Side-chain swaps in a nanobody against YqfC

The target is sporulation protein YqfC from Bacillota, possibly a single domain of it.

Target sequence: MKKRGIFSSELKENVVKAFELPPDLAYGSVLLSITGQNELLIENYRGILEYKDEHIRIQAKDCRILVVGKRLQIEYYTNEEMKIKGLIEQIIYEN

Starting nanobody, numbered sequentially like the target: DVQLVESGGGLVQPGGSLRLSCAASESIFSGSSMAWYRQGPGEQRELVAMINPEGTPYWADSVKGRFTISRDNAKNMVYLLMSNLRPEDTAVYYCNRLNGGPWGQGTQVTVSS

All structures and binding effects here are model predictions, and experiments might show otherwise.

The first variant swaps N to V at position 52 and Y to N at position 58, both in the binder's CDR2. N52 packs against target Y77 and T78 and hydrogen-bonds to Y77 and N79, while Y58 lies against target I48 and Y77 and bonds to the I48 backbone. The predicted interface is far less stable, with no reliable pose. Valine lacks the amide and asparagine the ring, so either loss could be responsible.

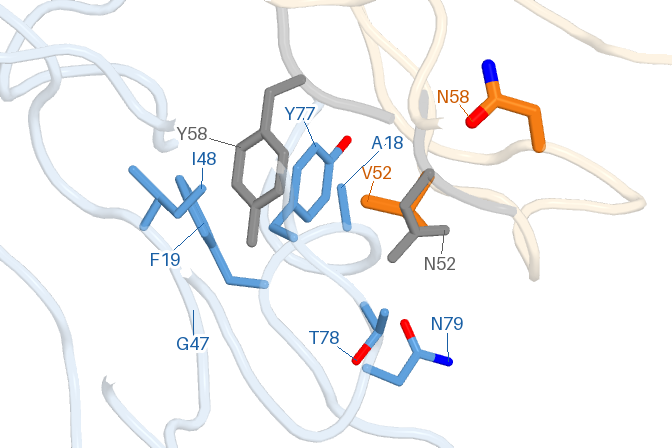
N52V and Y58N overlaid on the earlier pose near target I48, Y77 and N79, with old side chains gray, new ones orange and target residues blue. These views use one predicted model apiece and draw its polar contacts as dashes; the discussion ignores those that don't recur across predictions.

Again from the starting design, Y to N at position 58 is paired with N to F at position 99, a CDR3 residue resting against target E75. For this variant, predicted affinity falls steeply, and no dependable binding mode emerges. The missing tyrosine is a suspect common to both variants so far, although phenylalanine may also suit an acidic neighbor poorly.

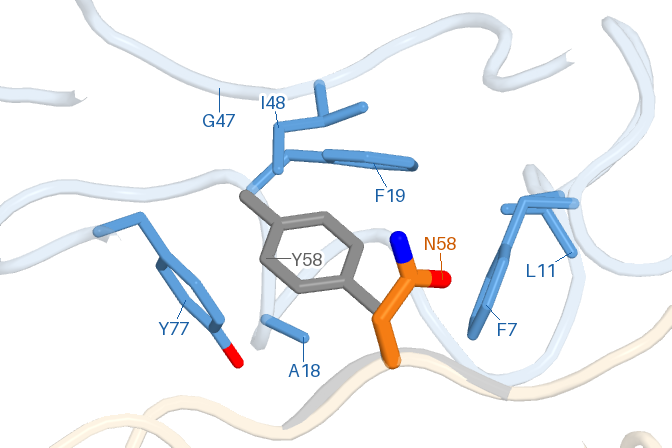
Y58N overlaid on the earlier pose near target G47, I48 and Y77.

Next comes E to D at position 54 in CDR2, where the glutamate packs against target T78 and N79 and hydrogen-bonds to the N79 backbone. Computed affinity turns out much lower, and the placement of the binder becomes uncertain. Aspartate keeps the charge but is one carbon shorter, which suggests that reach matters here.

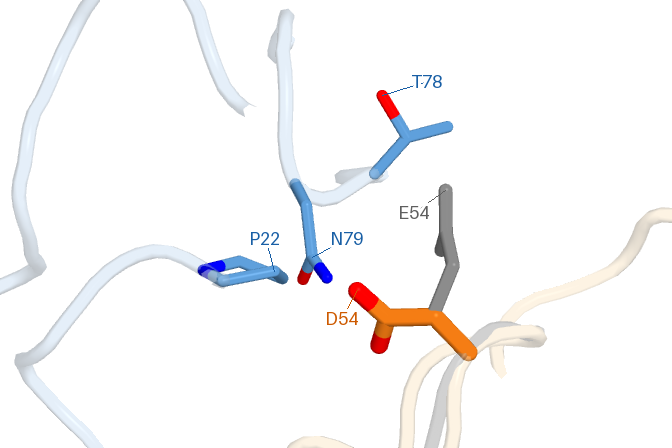
E54D overlaid on the earlier pose near target T78 and N79.

In CDR1, S to F at position 33 replaces a serine that touches target Y77 and hydrogen-bonds to its backbone. The swap is predicted to reduce affinity greatly, leaving no trustworthy pose. Phenylalanine cannot make that bond, and its ring may crowd the site.

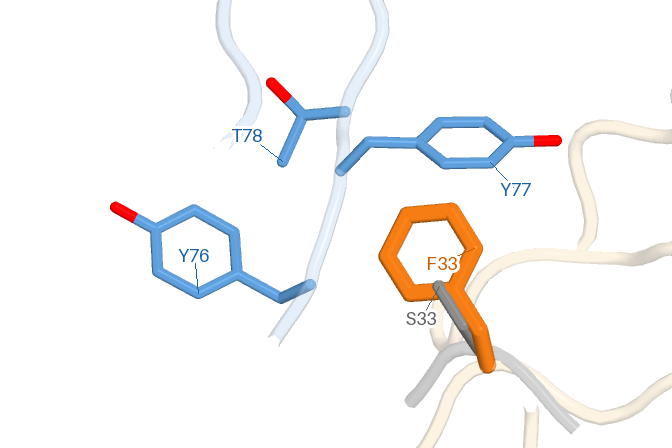
S33F beside target Y76, Y77 and T78.

The same serine is then swapped S to N at position 33, together with P to G at position 57, a CDR2 residue that only grazes target A18 and Y77. The modelled interface is plausibly more stable, and this variant becomes the incumbent. In a shifted pose, N33 keeps the bond to the target Y77 backbone and adds packing against Y76, while G57 still grazes Y77. Binder N99 gains a bond to the target I74 backbone, and binder L98 leaves Y77. The amide may extend the contact, or glycine may relax the loop, but their contributions cannot be separated.

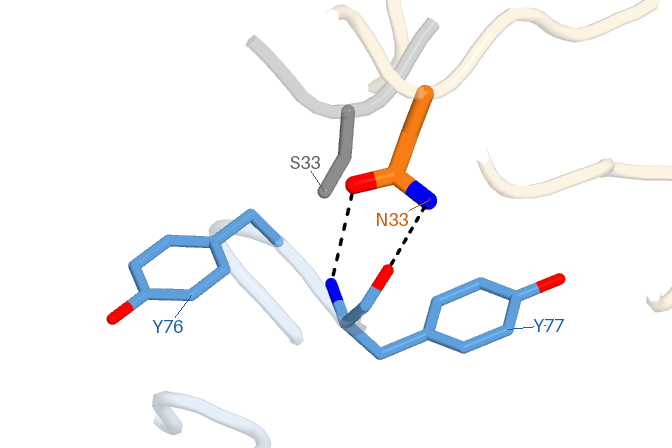
S33N beside target Y76 and Y77.

On this new background, G to N at position 57 accompanies N to D at position 99. The glycine scarcely meets target Y77, whereas N99 bonds to the target I74 backbone. Expected affinity falls sharply relative to the incumbent. N57 remains marginal, and D99 merely brushes target Q73 and E75. As the pose moves, binder L98 picks up target Q73 and Y77, but CDR2 loses its packing on T78 and its bond to I48. Aspartate cannot donate a hydrogen bond and may be repelled by E75, though the swap at 57 could also contribute.

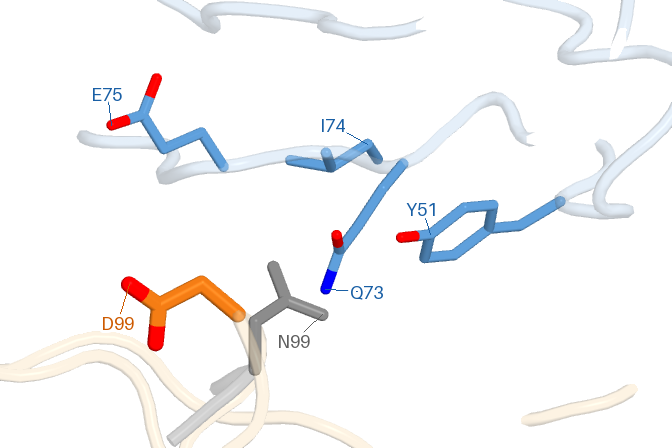
N99D beside target Q73, I74 and E75.

Another variant combines Y to D at position 58 with W to Y at position 59. Y58 engages target I48 and Y77, while W59 only skims target E10 and K12. Predicted affinity turns out far lower. The pose shifts, with D58 touching I48 and bonding to Y77, but the bond to the I48 backbone is gone and Y59 has no lasting contact. Losing the ring at 58 is the likelier cause, since that residue had the larger role.

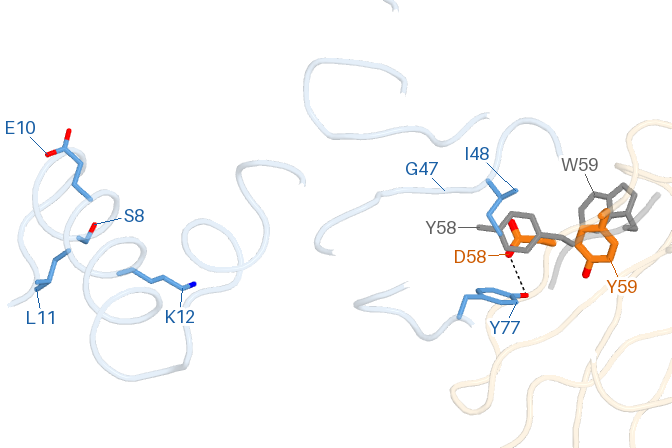
Y58D and W59Y near target E10, K12, I48 and Y77.

The swap N to R at position 52 replaces the amide that sits against target Y77 and T78 and bonds to N79. Compared with the incumbent, it is predicted to reduce affinity severely, and no credible pose is found. Arginine is polar but probably too long for a site that asparagine fits closely.

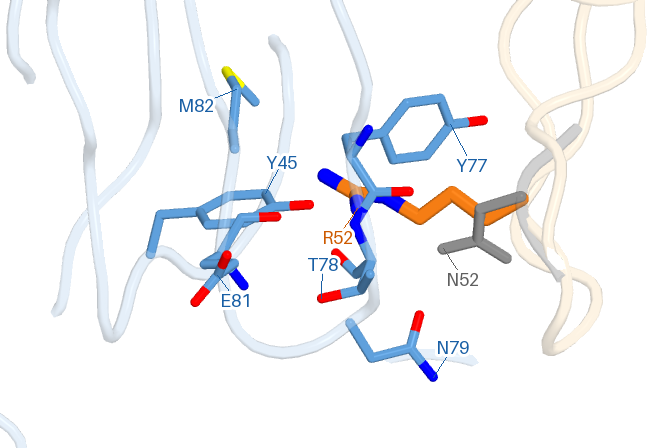
N52R overlaid on the earlier pose near target Y77, T78 and N79.

With N to I at position 33, the binder exchanges a residue that packs against target Y76 and Y77 and bonds to the Y77 backbone. The computed interface is much less stable. Isoleucine still touches both tyrosines but makes no hydrogen bond. The pose shifts and, despite some new contacts, binder M50 loses its bond to target Y77 and binder N52 its bond to N79. As with phenylalanine, a nonpolar side chain apparently cannot replace the polar anchor.

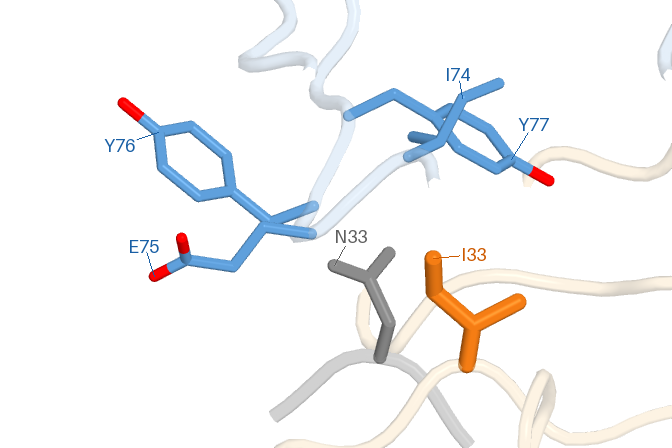
N33I beside target Y76 and Y77.

Tested alone, W to Y at position 59 alters the CDR2 residue that skims target E10 and K12. Predicted affinity rises, and the variant becomes the incumbent, retaining N33 and G57. Y59 makes no persistent contact with the target, so the contacts do not explain the gain. The result does point to D58 as the liability in the earlier pairing.

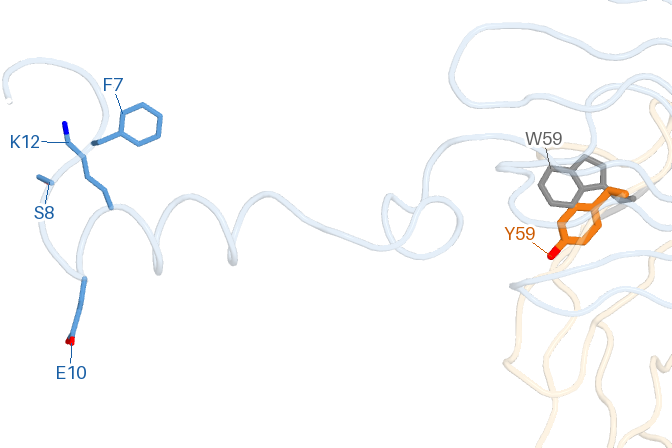
W59Y near target E10 and K12.

The following variant swaps I to V at position 51 and Y to I at position 58. Binder I51 hardly reaches target Y77, while Y58 now packs against target G47, I48 and Y77 and bonds to the I48 backbone. Modelled affinity turns out much lower. V51 stays marginal, and in a displaced pose I58 lies against target Y45 and Y77, without the bond to I48. Binder N33 also loses its Y76 packing and Y77 bond. Hydrophobicity alone seems insufficient at 58, although the valine may share responsibility.

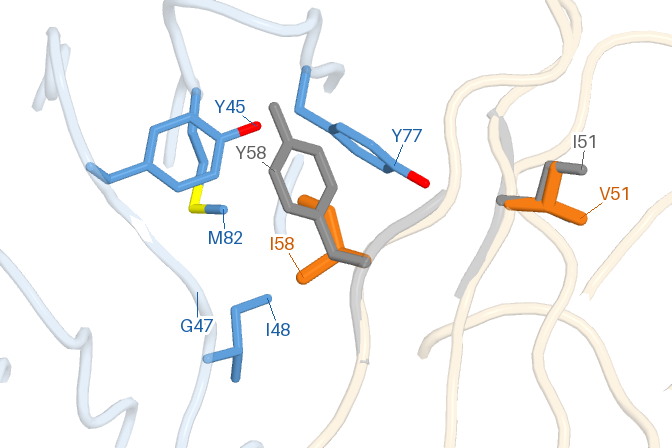
I51V and Y58I near target Y45, I48 and Y77, with the old binder overlaid on the new pose.

The swap G to M at position 57 adds a side chain where the binder only grazes target Y77. It is predicted to reduce affinity substantially. Methionine makes no firmer contact, and although binder T56 now packs against Y77, binder N52 and E54 both lose target T78. The same two losses accompanied N57, suggesting that glycine helps CDR2 settle against the target loop.

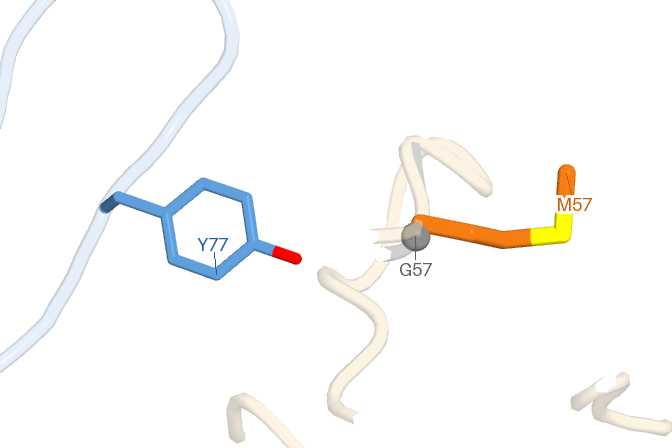
G57M beside target Y77.

Position 52 is revisited with N to K, again removing the asparagine that contacts target Y77, T78 and N79. The predicted interface is far less stable, and the binder has no well-defined placement. Together with valine and arginine, lysine suggests that this site needs both compactness and hydrogen bonding.

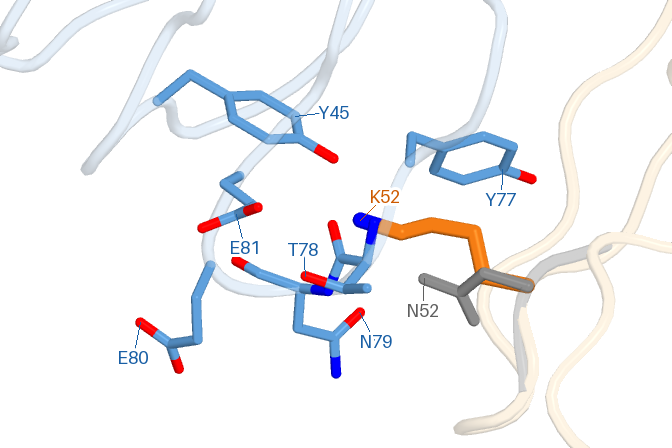
N52K overlaid on the earlier pose near target Y77, T78 and N79.

In CDR2, T to A at position 56 changes a residue that bonds to target Y77 through its backbone and to N79 through its side chain. Expected affinity falls steeply. Alanine keeps the backbone bond but loses the one to N79, and binder Y58 loses its bond to target I48. The hydroxyl therefore seems to help position the surrounding loop.

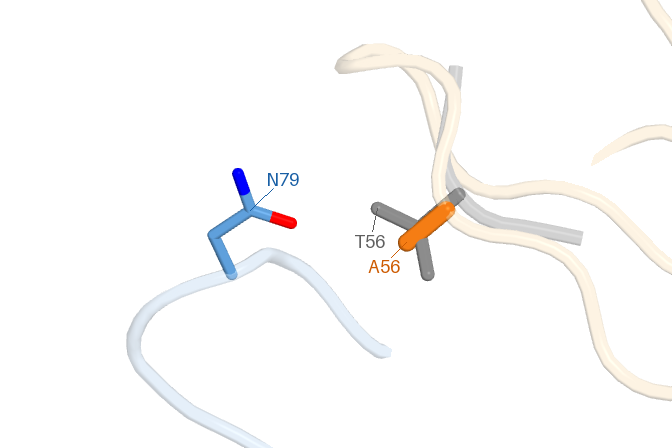
T56A beside target N79.

In CDR3, L to K at position 98 is combined with N to R at position 99. L98 lightly touches target I74 and E75, while N99 packs against Q73 and bonds to the I74 backbone. Computed affinity turns out far lower, with no reliable pose. Two long cations may fit poorly despite the nearby acidic E75, but neither swap is isolated.

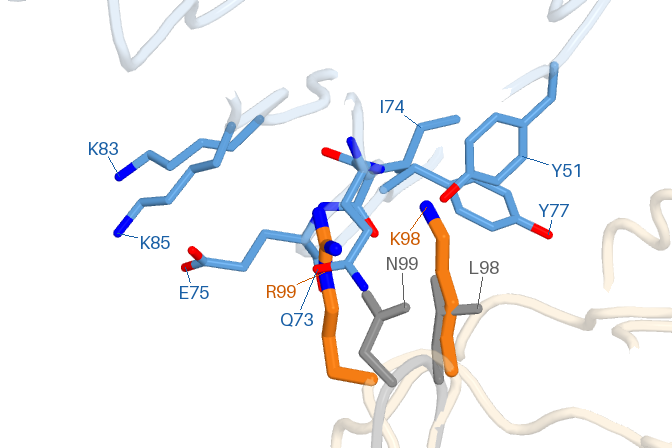
L98K and N99R overlaid on the earlier pose near target Q73, I74 and E75.

The swap L to F at position 98 alters only the leucine that brushes target I74 and E75. It is predicted to reduce affinity greatly, again leaving the pose unresolved. The leucine's sparse contacts do not account for this, though a larger, rigid side chain may disturb CDR3.

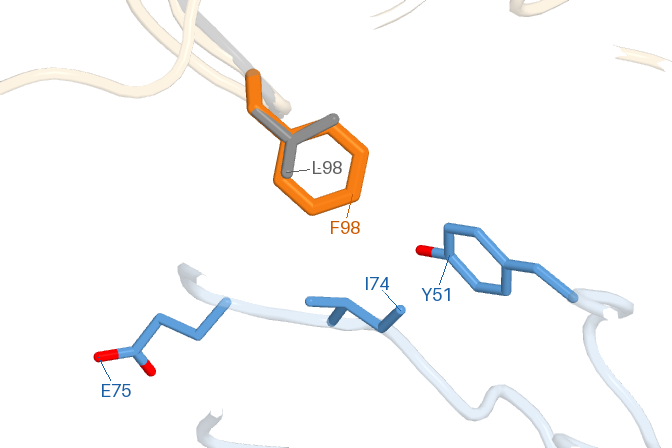
L98F overlaid on the earlier pose near target Y51, I74 and E75.

The best design overall carries S to N at position 33, P to G at position 57 and W to Y at position 59. It is predicted to bind far better than the start, with a confidently modelled interface.

Final sequence: DVQLVESGGGLVQPGGSLRLSCAASESIFSGSNMAWYRQGPGEQRELVAMINPEGTGYYADSVKGRFTISRDNAKNMVYLLMSNLRPEDTAVYYCNRLNGGPWGQGTQVTVSS

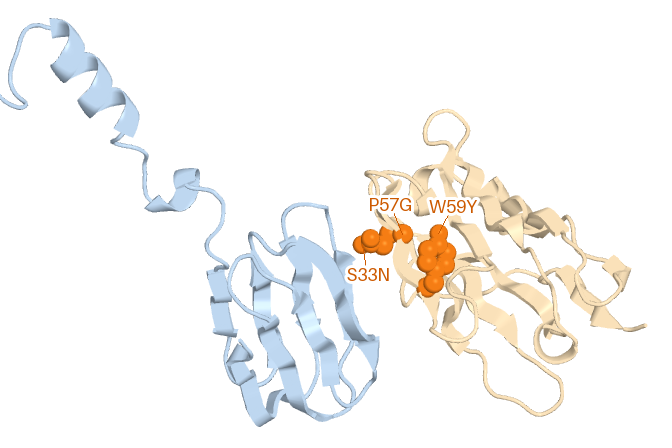
The final complex, with the target pale blue, the binder pale orange and side chains that differ from the start as orange spheres.

The predictions favor a binder centered on target Y77, at the end of a strand, and on the adjoining loop residues T78 and N79. Binder N33 supplies a small polar side chain for the Y77 backbone, and N52, E54 and T56 hold N79 through a compact amide, a sufficiently long carboxylate and a hydroxyl. Y58 provides a hydrogen-bonding ring against target G47, I48 and Y77, and N99 a neutral amide for the I74 backbone, although neither was swapped alone. Binder L47 and M50, never varied, pack against target Y51. Glycine at 57, tyrosine at 59 and leucine at 98 are preferred despite little direct contact. The predictions argue against nonpolar residues at 33, long cations at 52, shortening 54, removing the hydroxyl at 56, adding bulk at 57 or 98 and, less certainly, giving up the tyrosine at 58.